The starting design was an antibody Fv set against a mostly helical surface of an anti-anti-sigma factor from Halomonas. All structures and binding effects described here were predicted from computer models, not measured.

Target: MTRLLSLSQLSLKASQNTLCVTGDVGMDAAAELAAAGKKWLQATEQRDVAFDFNGVHKASSAVISVLFEWMRTCQSRSITVNAVTLSAPLERLALLSEIESLIHPPTLAR

Starting design: VH: EVQLVESGGGLVQPGRSLKLSCLASGSYFDIFGVKWIRQAPGKGLEWVASIYFFLNLKYYADTVKGRFTISRDNARNTLYLQMTSLRSEDTALYYCAALGYLDEEGVEVFWGPGTVVTVSS VL: EIVLTQSPTTMAASPGEKVTLNCLASSSRSSITWYQQKSGASPKLWIYGTSNLASGVPNRFSGSGSGTSYSLAISSMEAEDVATYYCLHSGFNQPRTFGAGTKLELK

The predicted pose of the binder on its target:
């Protein structure tokens, strides 16, 4: 497990193919979090990754922005996102906003 | 307390335009998205348009596509529905419904009382 | 376009009765949202993601279903449950459609 970012209220760690976020993603920290994960995704040799946000207990637009920045980075590098784990508040947000199909990877294989 | 208020409705002739506003005020919150939903007199609910912030995604019902535009003032939590080429079948009470974050209560959906649009010659 | 067919159109129930309202989709859906609207009031989110109760919704309500067939159930009817209930399909990048509603009344 490699620490990629450690702030007073927020940490980002990489464990094999998984980026794990723990803590509060406030507006001040969101840009640093996005950049740290993007840097790891741009350097990784992994072709399949996962995002774990189960440790993020507050829903916010900042969290959604970080997640989509990482998903865009994966798309540009042809990295498959095979799982996105959301905390209960984040899953509630996804369901209420009807964006769950954009967040959770498609299950269809060709 | 969060308060959501629509405005800009009124009586207009067919072919004219109106711009509806949806203003969120009150308790501290962050708005993730808005739906515009309308209800003709004595009829059921009809979805009109949705916008999701930070995703820059907008969706419209087929009945209004090309005529209505949903938008946001980036400097404020104010949402708009620009309606052009209005028809009599657009006559309805127009609601905005917002998805927002309230500190202690988490993610919630709240509604305004609606604004009336009447399209008649 | 997805068509949602709600049945019955109108239903009456006595206090204490079990109530089931149906929503049939013309094609398979990932989930359905339910709204409650009382006469003269704005609609309220009631059930989202098929089975999750919105804030303030009494536990006597439940939602279920998959594929094309969905339902809202009330385990024991109360006078405050009198309203029109609408289902709405949930799907990103899809036209969204409300059902025509089921009006629930006291018997």
């Amino acid at each position: 497990m490699t620490r990629l970012l450690s702030l007073s209220q927020l940490s980002l760690k990489a464990s094999q193919n998984t980026l794990c976020v723990t803590g509060d993603v406030g507006m001040d920290a969101a840009a640093e979090l996005a950049a740290a994960g993007k840097k790891w995704l741009q350097a990784t040799e992994q072709r399949d990754v996962a995002f774990d946000f189960n440790g993020v207990h507050k829903a916010s637009s900042a969290v959604i922005s970080v997640l989509f920045e990482w998903m865009r980075t994966c798309q540009s590098r042809s990295i498959t996102v095979n799982a996105v784990t959301l905390s209960a508040p984040l899953e509630r947000l996804a369901l209420l906003s009807e964006i769950e199909s954009l967040i959770h990877p498609p299950t269809l294989a060709r | 307390e969060v308060q959501l208020v629509e405005s800009g409705g009124g009586l207009v002739q067919p072919g004219r335009s109106l711009k509806l506003s949806c203003l969120a005020s009150g308790s501290y919150f962050d708005i993730f998205g808005v739906k515009w939903i309308r209800q003709a007199p004595g009829k059921g609910l009809e979805w009109v348009a949705s916008i999701y912030f930070f995703l820059n995604l907008k969706y419209y019902a087929d009945t209004v596509k090309g005529r209505f535009t949903i938008s946001r003032d980036n400097a404020r939590n104010t949402l708009y529905l620009q309606m052009t080429s209005l028809r009599s079948e657009d006559t309805a009470l127009y609601y905005c419904a917002a998805l927002g974050y309230l500190d202690e209560e988490g993610v919630e959906v709240f509604w305004g009382p609606g604004t009336v649009v009447t399209v008649s010659s | 376009e997805i068509v949602l067919t709600q049945s019955p159109t109108t239903m009456a129930a006595s206090p204490g009765e079990k109530v089931t309202l149906n929503c049939l989709a013309s094609s398979s859906r990932s989930s359905i949202t339910w709204y409650q609207q009382k006469s003269g009031a704005s609609p309220k989110l009631w059930i989202y993601g098929t089975s999750n109760l919105a804030s303030g919704v009494p536990n006597r309500f439940s939602g279920s279903g998959s594929g094309t067939s969905y339902s809202l159930a009330i385990s024991s009817m109360e006078a405050e449950d009198v309203a029109t209930y609408y289902c709405l399909h949930s799907g990103f990048n899809q036209p969204r459609t409300f059902g025509a509603g089921t009006k629930l009344e006291l018997k």

Numbering runs sequentially along each chain; binder residues are labelled heavy or light, and unlabelled residues are the target's. Heavy D30, F32, F54 and Y101 gathered around the A59–S61 stretch. Heavy Y52, L55, L99 and V107 and light Y48 and F92 covered a largely hydrophobic surface including F68, L93, L95, L96, I99 and L102. Heavy K35 and light R96 formed salt bridges with E98, in a loop within that surface.

## Round 1

The variant with heavy F32R and light S55D was predicted to be strongly affinity-lowering. Heavy F32 had rested against S60, S61 and L93, while light S55 had no consistent contact. The variant could not be placed reliably. Putting a charge beside L93 may have been costly, though the light-chain change could also have contributed.

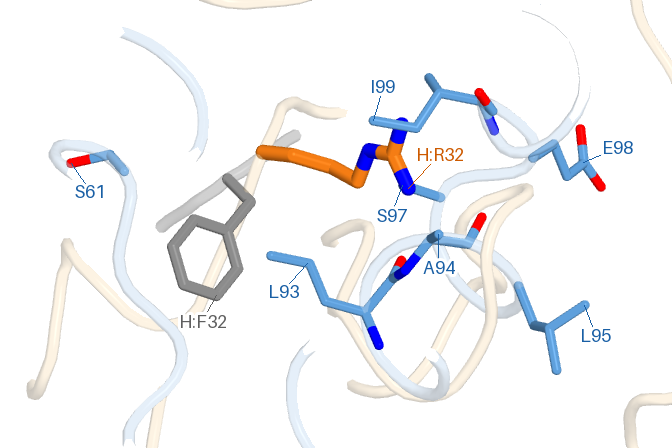
Heavy F32R, overlaid on the earlier pose near S61, L93 and S97, with the old side chain gray, the new one orange and target residues blue. Each close-up shows one of several predicted models, with close polar atoms joined by dashes; the discussion ignores those that don't recur across predictions.

## Round 2

Following heavy D30E, heavy F32I and light F92Y, the modelled complex was about equally stable. Heavy E30 lost the aspartate's hydrogen bonding to S61, and heavy I32 only grazed S61 and L93. Light Y92 kept L102 but let go of I99. New hydrogen bonds from heavy Y101 to the A59 and S60 backbone may have compensated. The starting design remained the running best.

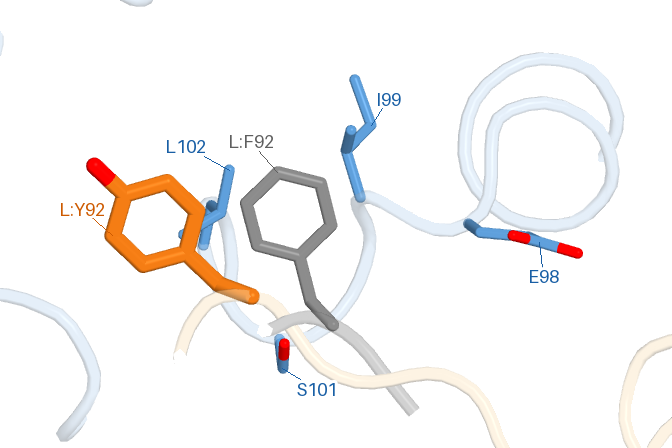
Light F92Y beside I99, S101 and L102.

## Round 3

The binder with light S30E and N52Q was a weaker predicted hit than the running best. The original residues had only brushed E100 and L95, respectively, and the variant had no dependable pose. A glutamate near E100 could be repelled, but that is an inference from charge alone.

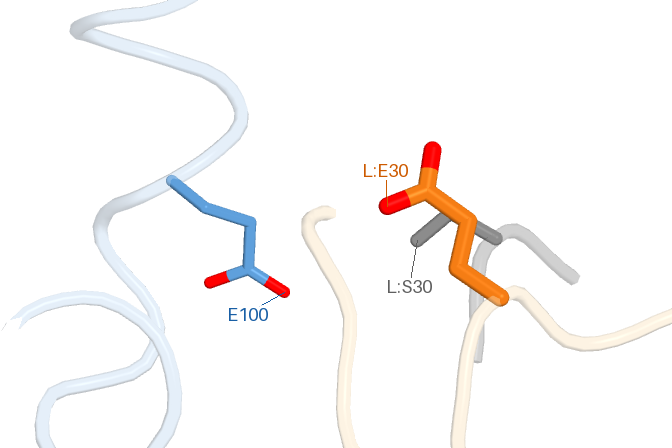
Light S30E near E100.

## Round 4

With light S31Y and S90A, predicted binding weakened. Light S31 had been at the fringe of E100, and light S90 lay against E98. No trustworthy placement emerged. Alanine removed a hydroxyl beside the charged E98, while tyrosine added bulk, and this round could not separate those effects.

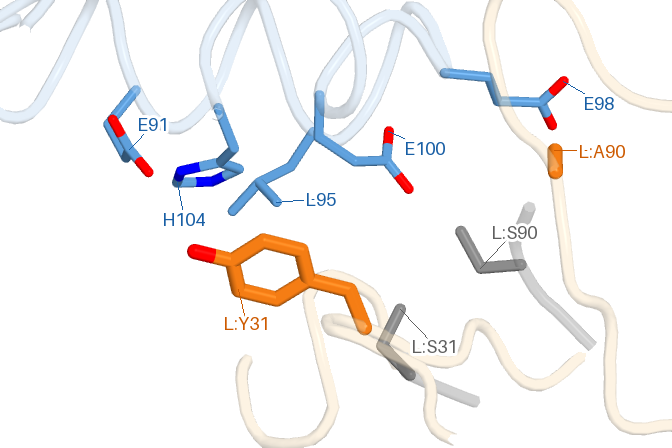
Light S31Y and S90A with L95, E98, E100 and H104.

## Round 5

Heavy L57Y, heavy L99M and light F92D together weakened computed affinity for the target. Heavy L57 had skimmed L102, heavy L99 had met L96 and S97, and light F92 had covered I99 and L102. The new pose was uncertain. Aspartate seems a poor partner for that greasy pair, particularly near E98.

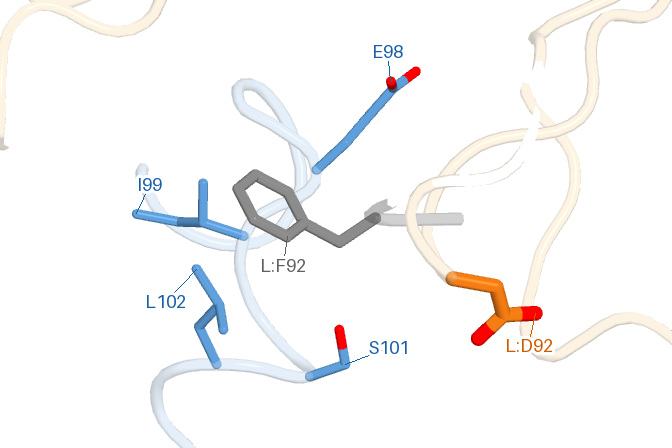
Light F92D, overlaid on the earlier pose beside E98, I99 and L102.

## Round 6

The mutant carrying heavy F32L, light F92V and light R96P was expected to bind less avidly than the running best. Heavy L32 retained only S61, whereas light V92 still reached I99 and L102. Light P96 gave up the salt bridge to E98, a plausible cause of the drop. Heavy Y101 gained a backbone hydrogen bond at A59 and contact with S60, apparently too little to compensate.

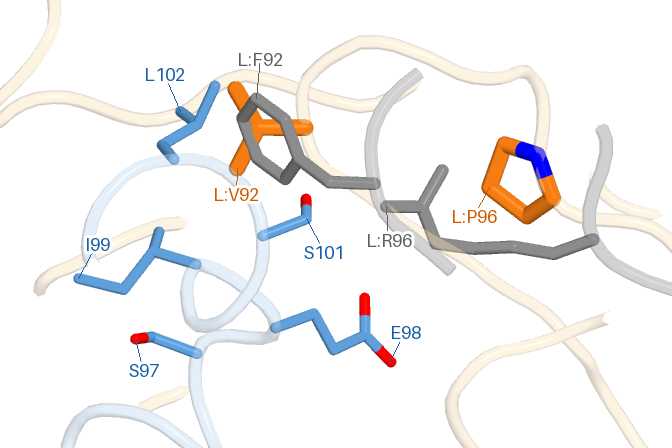
Light F92V and R96P with E98, I99 and L102.

## Round 7

The variant with heavy F32M, heavy K35W and light N52I was predicted to be sharply affinity-lowering. It could not be positioned with confidence. Besides changing residues near S61, L93 and L95, it replaced the lysine paired with E98. Tryptophan is bulky and uncharged, so it could not have supplied that salt bridge.

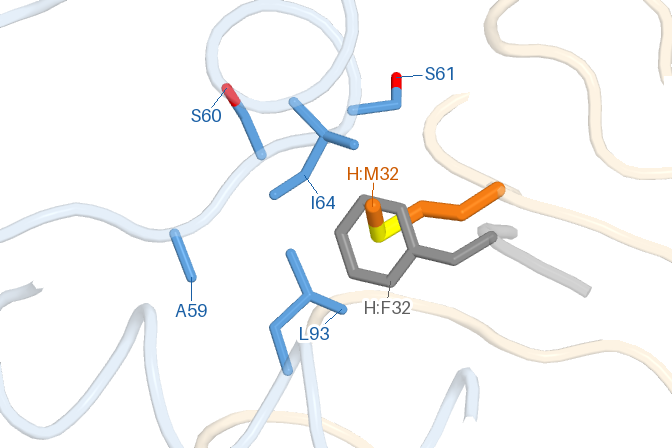
Heavy F32M near S60, S61, I64 and L93.

## Round 8

Following heavy Y101F, light F92H and light R96W, the modelled complex was much less stable. These positions had contacted A59, the I99/L102 pair and E98, respectively. With no reliable pose, their separate effects were unclear, but E98 had again been deprived of a positive partner.

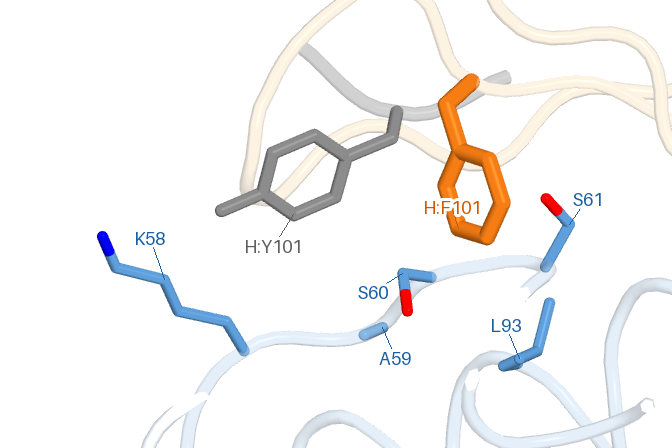
Heavy Y101F near A59, S60, S61 and L93.

## Round 9

The binder with heavy Y52D, light N52Q and light F92L was a weaker predicted hit than the running best. Its placement was unresolved. Heavy Y52 had hydrogen-bonded to the S97 backbone while lying against S97 and I99, and a short, charged aspartate would struggle to do both. Light N52Q had now appeared in two weaker variants, though never alone.

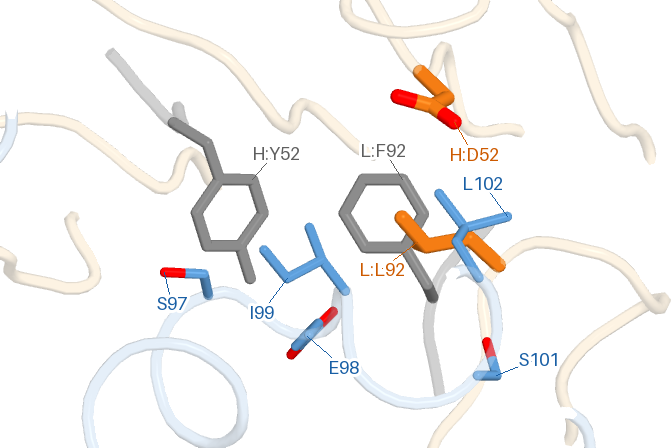
Light F92L and heavy Y52D around S97, I99 and L102.

## Round 10

With heavy L55F, heavy Y101L and light S31Y, predicted binding held roughly steady, and the running best was unchanged. Heavy F55 kept F68 and traded I99 for S65, while heavy L101 preserved the A59 contact. Light Y31 spread across L95, E100 and H104. That tyrosine could therefore be accommodated, which cast some suspicion on light S90A in round 4, although the accompanying mutations differed.

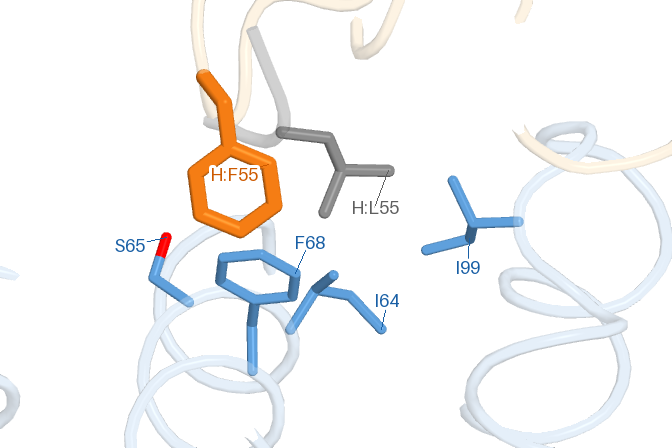
Heavy L55F among I64, S65, F68 and I99.

## Round 11

Heavy E108T and light F92Q together greatly weakened computed affinity. Heavy E108 had no persistent target contact, and the variant gave no convincing pose. A polar glutamine probably suited I99 and L102 less than phenylalanine had, though an indirect effect on the heavy CDR3 loop was also possible.

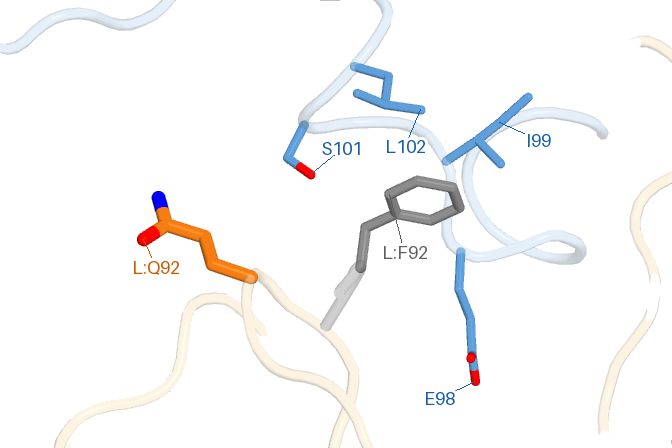
Light F92Q, overlaid on the earlier pose near I99, S101 and L102.

## Round 12

The mutant with heavy Y101H, light G49R and light R96Y was expected to bind far less avidly than the running best. No dependable arrangement was found. The A59 contact residue had changed, and a large cation had replaced a glycine at the edge of L95. Like proline and tryptophan before it, tyrosine at light 96 offered E98 no countercharge.

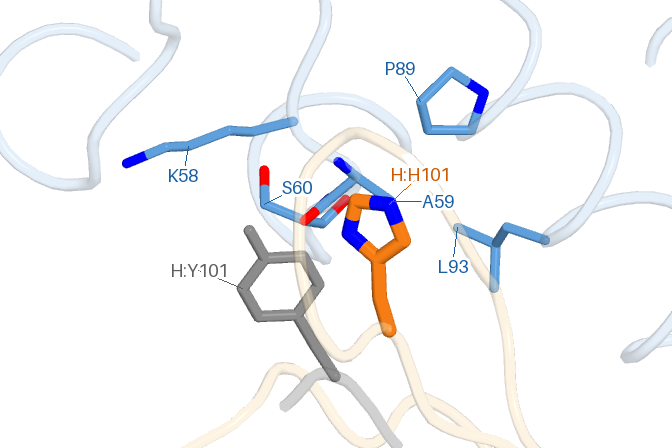
Heavy Y101H, overlaid on the earlier pose near A59, S60 and L93.

## Round 13

The variant with heavy G33N and F54A was predicted to be affinity-enhancing and became the running best. Heavy N33 just reached S97, where glycine had made no regular contact. Heavy A54 kept S61 and added a backbone hydrogen bond to S65.

The unchanged heavy F32 gained I64, S97 and I99 while leaving S60, and heavy V107 lost L93. Removing the ring at heavy 54 may have let the loops settle closer, but neither mutation was tested alone.

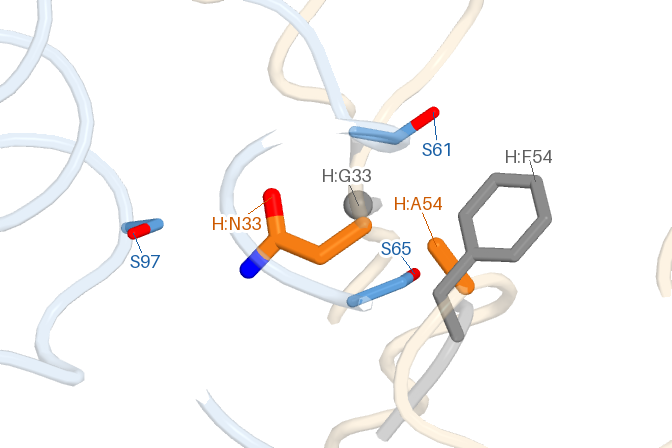
Heavy F54A and G33N with S61, S65 and S97.

## Round 14

Following heavy D30E and light F92Y, the modelled complex was about as stable as the new running best, so neither was kept. Heavy D30 had been only loosely touching S61 in that design, and glutamate formed a hydrogen bond there. Light Y92 kept L102 and made a backbone hydrogen bond to S101. Heavy A54 lost S61 and heavy E104 lost a salt bridge with K58, perhaps cancelling the gains.

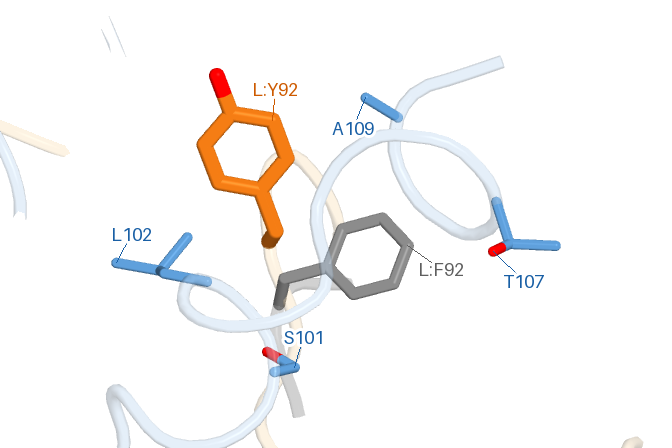
Light F92Y beside S101 and L102.

## Round 15

The binder with heavy D30Y, heavy Y59T and light G91S was a much weaker predicted hit than the running best. Heavy positions 30 and 59 lost their faint contacts with S61 and L102, and light S91 merely brushed E98 and S101. The larger cost may have been indirect: heavy Y52 lost both its hydrogen bond and its packing at S97, and heavy E104 lost packing with K58.

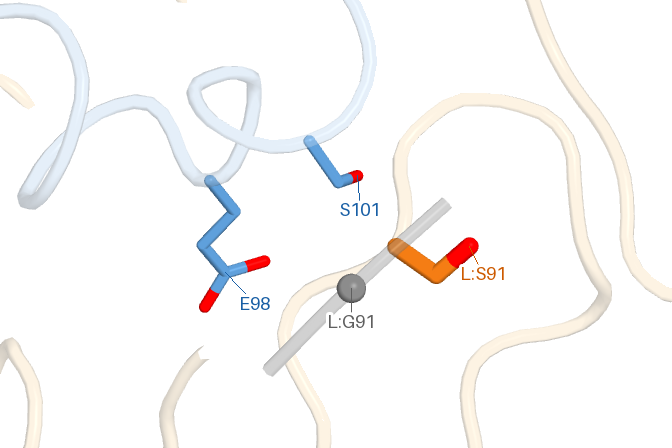
Light G91S near E98 and S101.

## Round 16

With heavy L55F, L57K and Y101I, predicted binding improved, giving a new running best. Heavy F55 kept I64 and F68 and added I99, plausibly because its ring spanned more of that hydrophobic patch. Heavy A54 also picked up I64. Heavy K57 lost the leucine's marginal contacts, and heavy I101 retained S60 and L93 but dropped A59 and a hydrogen bond to the S61 backbone.

Heavy L55F had also been in the neutral round 10, so any benefit from it may depend on its neighbours.

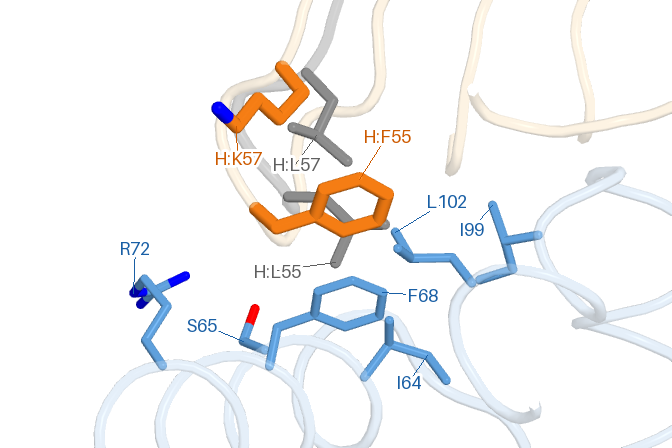
Heavy L55F and L57K with I64, F68, I99 and L102.

## The final design and the target's preferences

The round 16 design was the overall best, carrying heavy G33N, F54A, L55F, L57K and Y101I with an unchanged light chain. It was predicted to bind far better than the start, although confidence in its interface was only moderate.

Final design: VH: EVQLVESGGGLVQPGRSLKLSCLASGSYFDIFNVKWIRQAPGKGLEWVASIYFAFNKKYYADTVKGRFTISRDNARNTLYLQMTSLRSEDTALYYCAALGILDEEGVEVFWGPGTVVTVSS VL: EIVLTQSPTTMAASPGEKVTLNCLASSSRSSITWYQQKSGASPKLWIYGTSNLASGVPNRFSGSGSGTSYSLAISSMEAEDVATYYCLHSGFNQPRTFGAGTKLELK

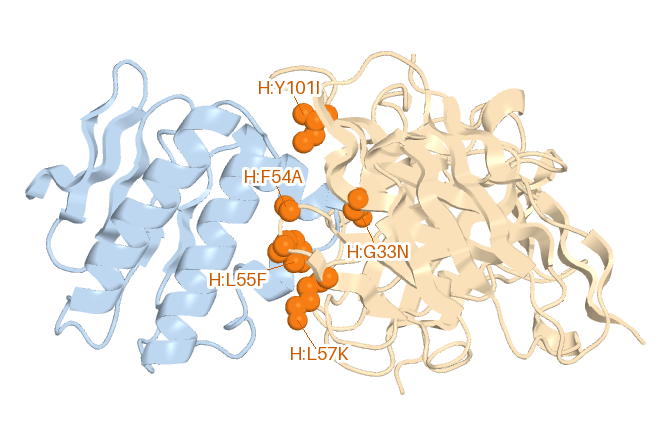
The final complex, with the target pale blue, the binder pale orange and side chains that differ from the start shown as orange spheres.

The predictions favor keeping heavy K35 and light R96 as positive partners for E98, with light S90 alongside. Every variant that replaced one of these fared worse, though always with other mutations present.

Around that charged anchor, they favor aromatic coverage: heavy F32 across I64, L93 and I99, heavy F55 against I64, F68 and I99, and phenylalanine or tyrosine at light 92 beside L102. Heavy Y52 supplied both packing and a hydrogen bond at S97. Heavy L99, heavy V107 and light Y48 covered L96 and its neighbours.

Near S61 and S65, the predictions favor a small residue at heavy 54, paired here with heavy N33. Aspartate or glutamate at heavy 30 could hydrogen-bond to S61, and heavy 101 tolerated leucine or isoleucine. They argue against charged or strongly polar replacements at heavy 32, heavy 52 and light 92, and against changes that pull heavy Y52 off S97 or take a countercharge away from E98.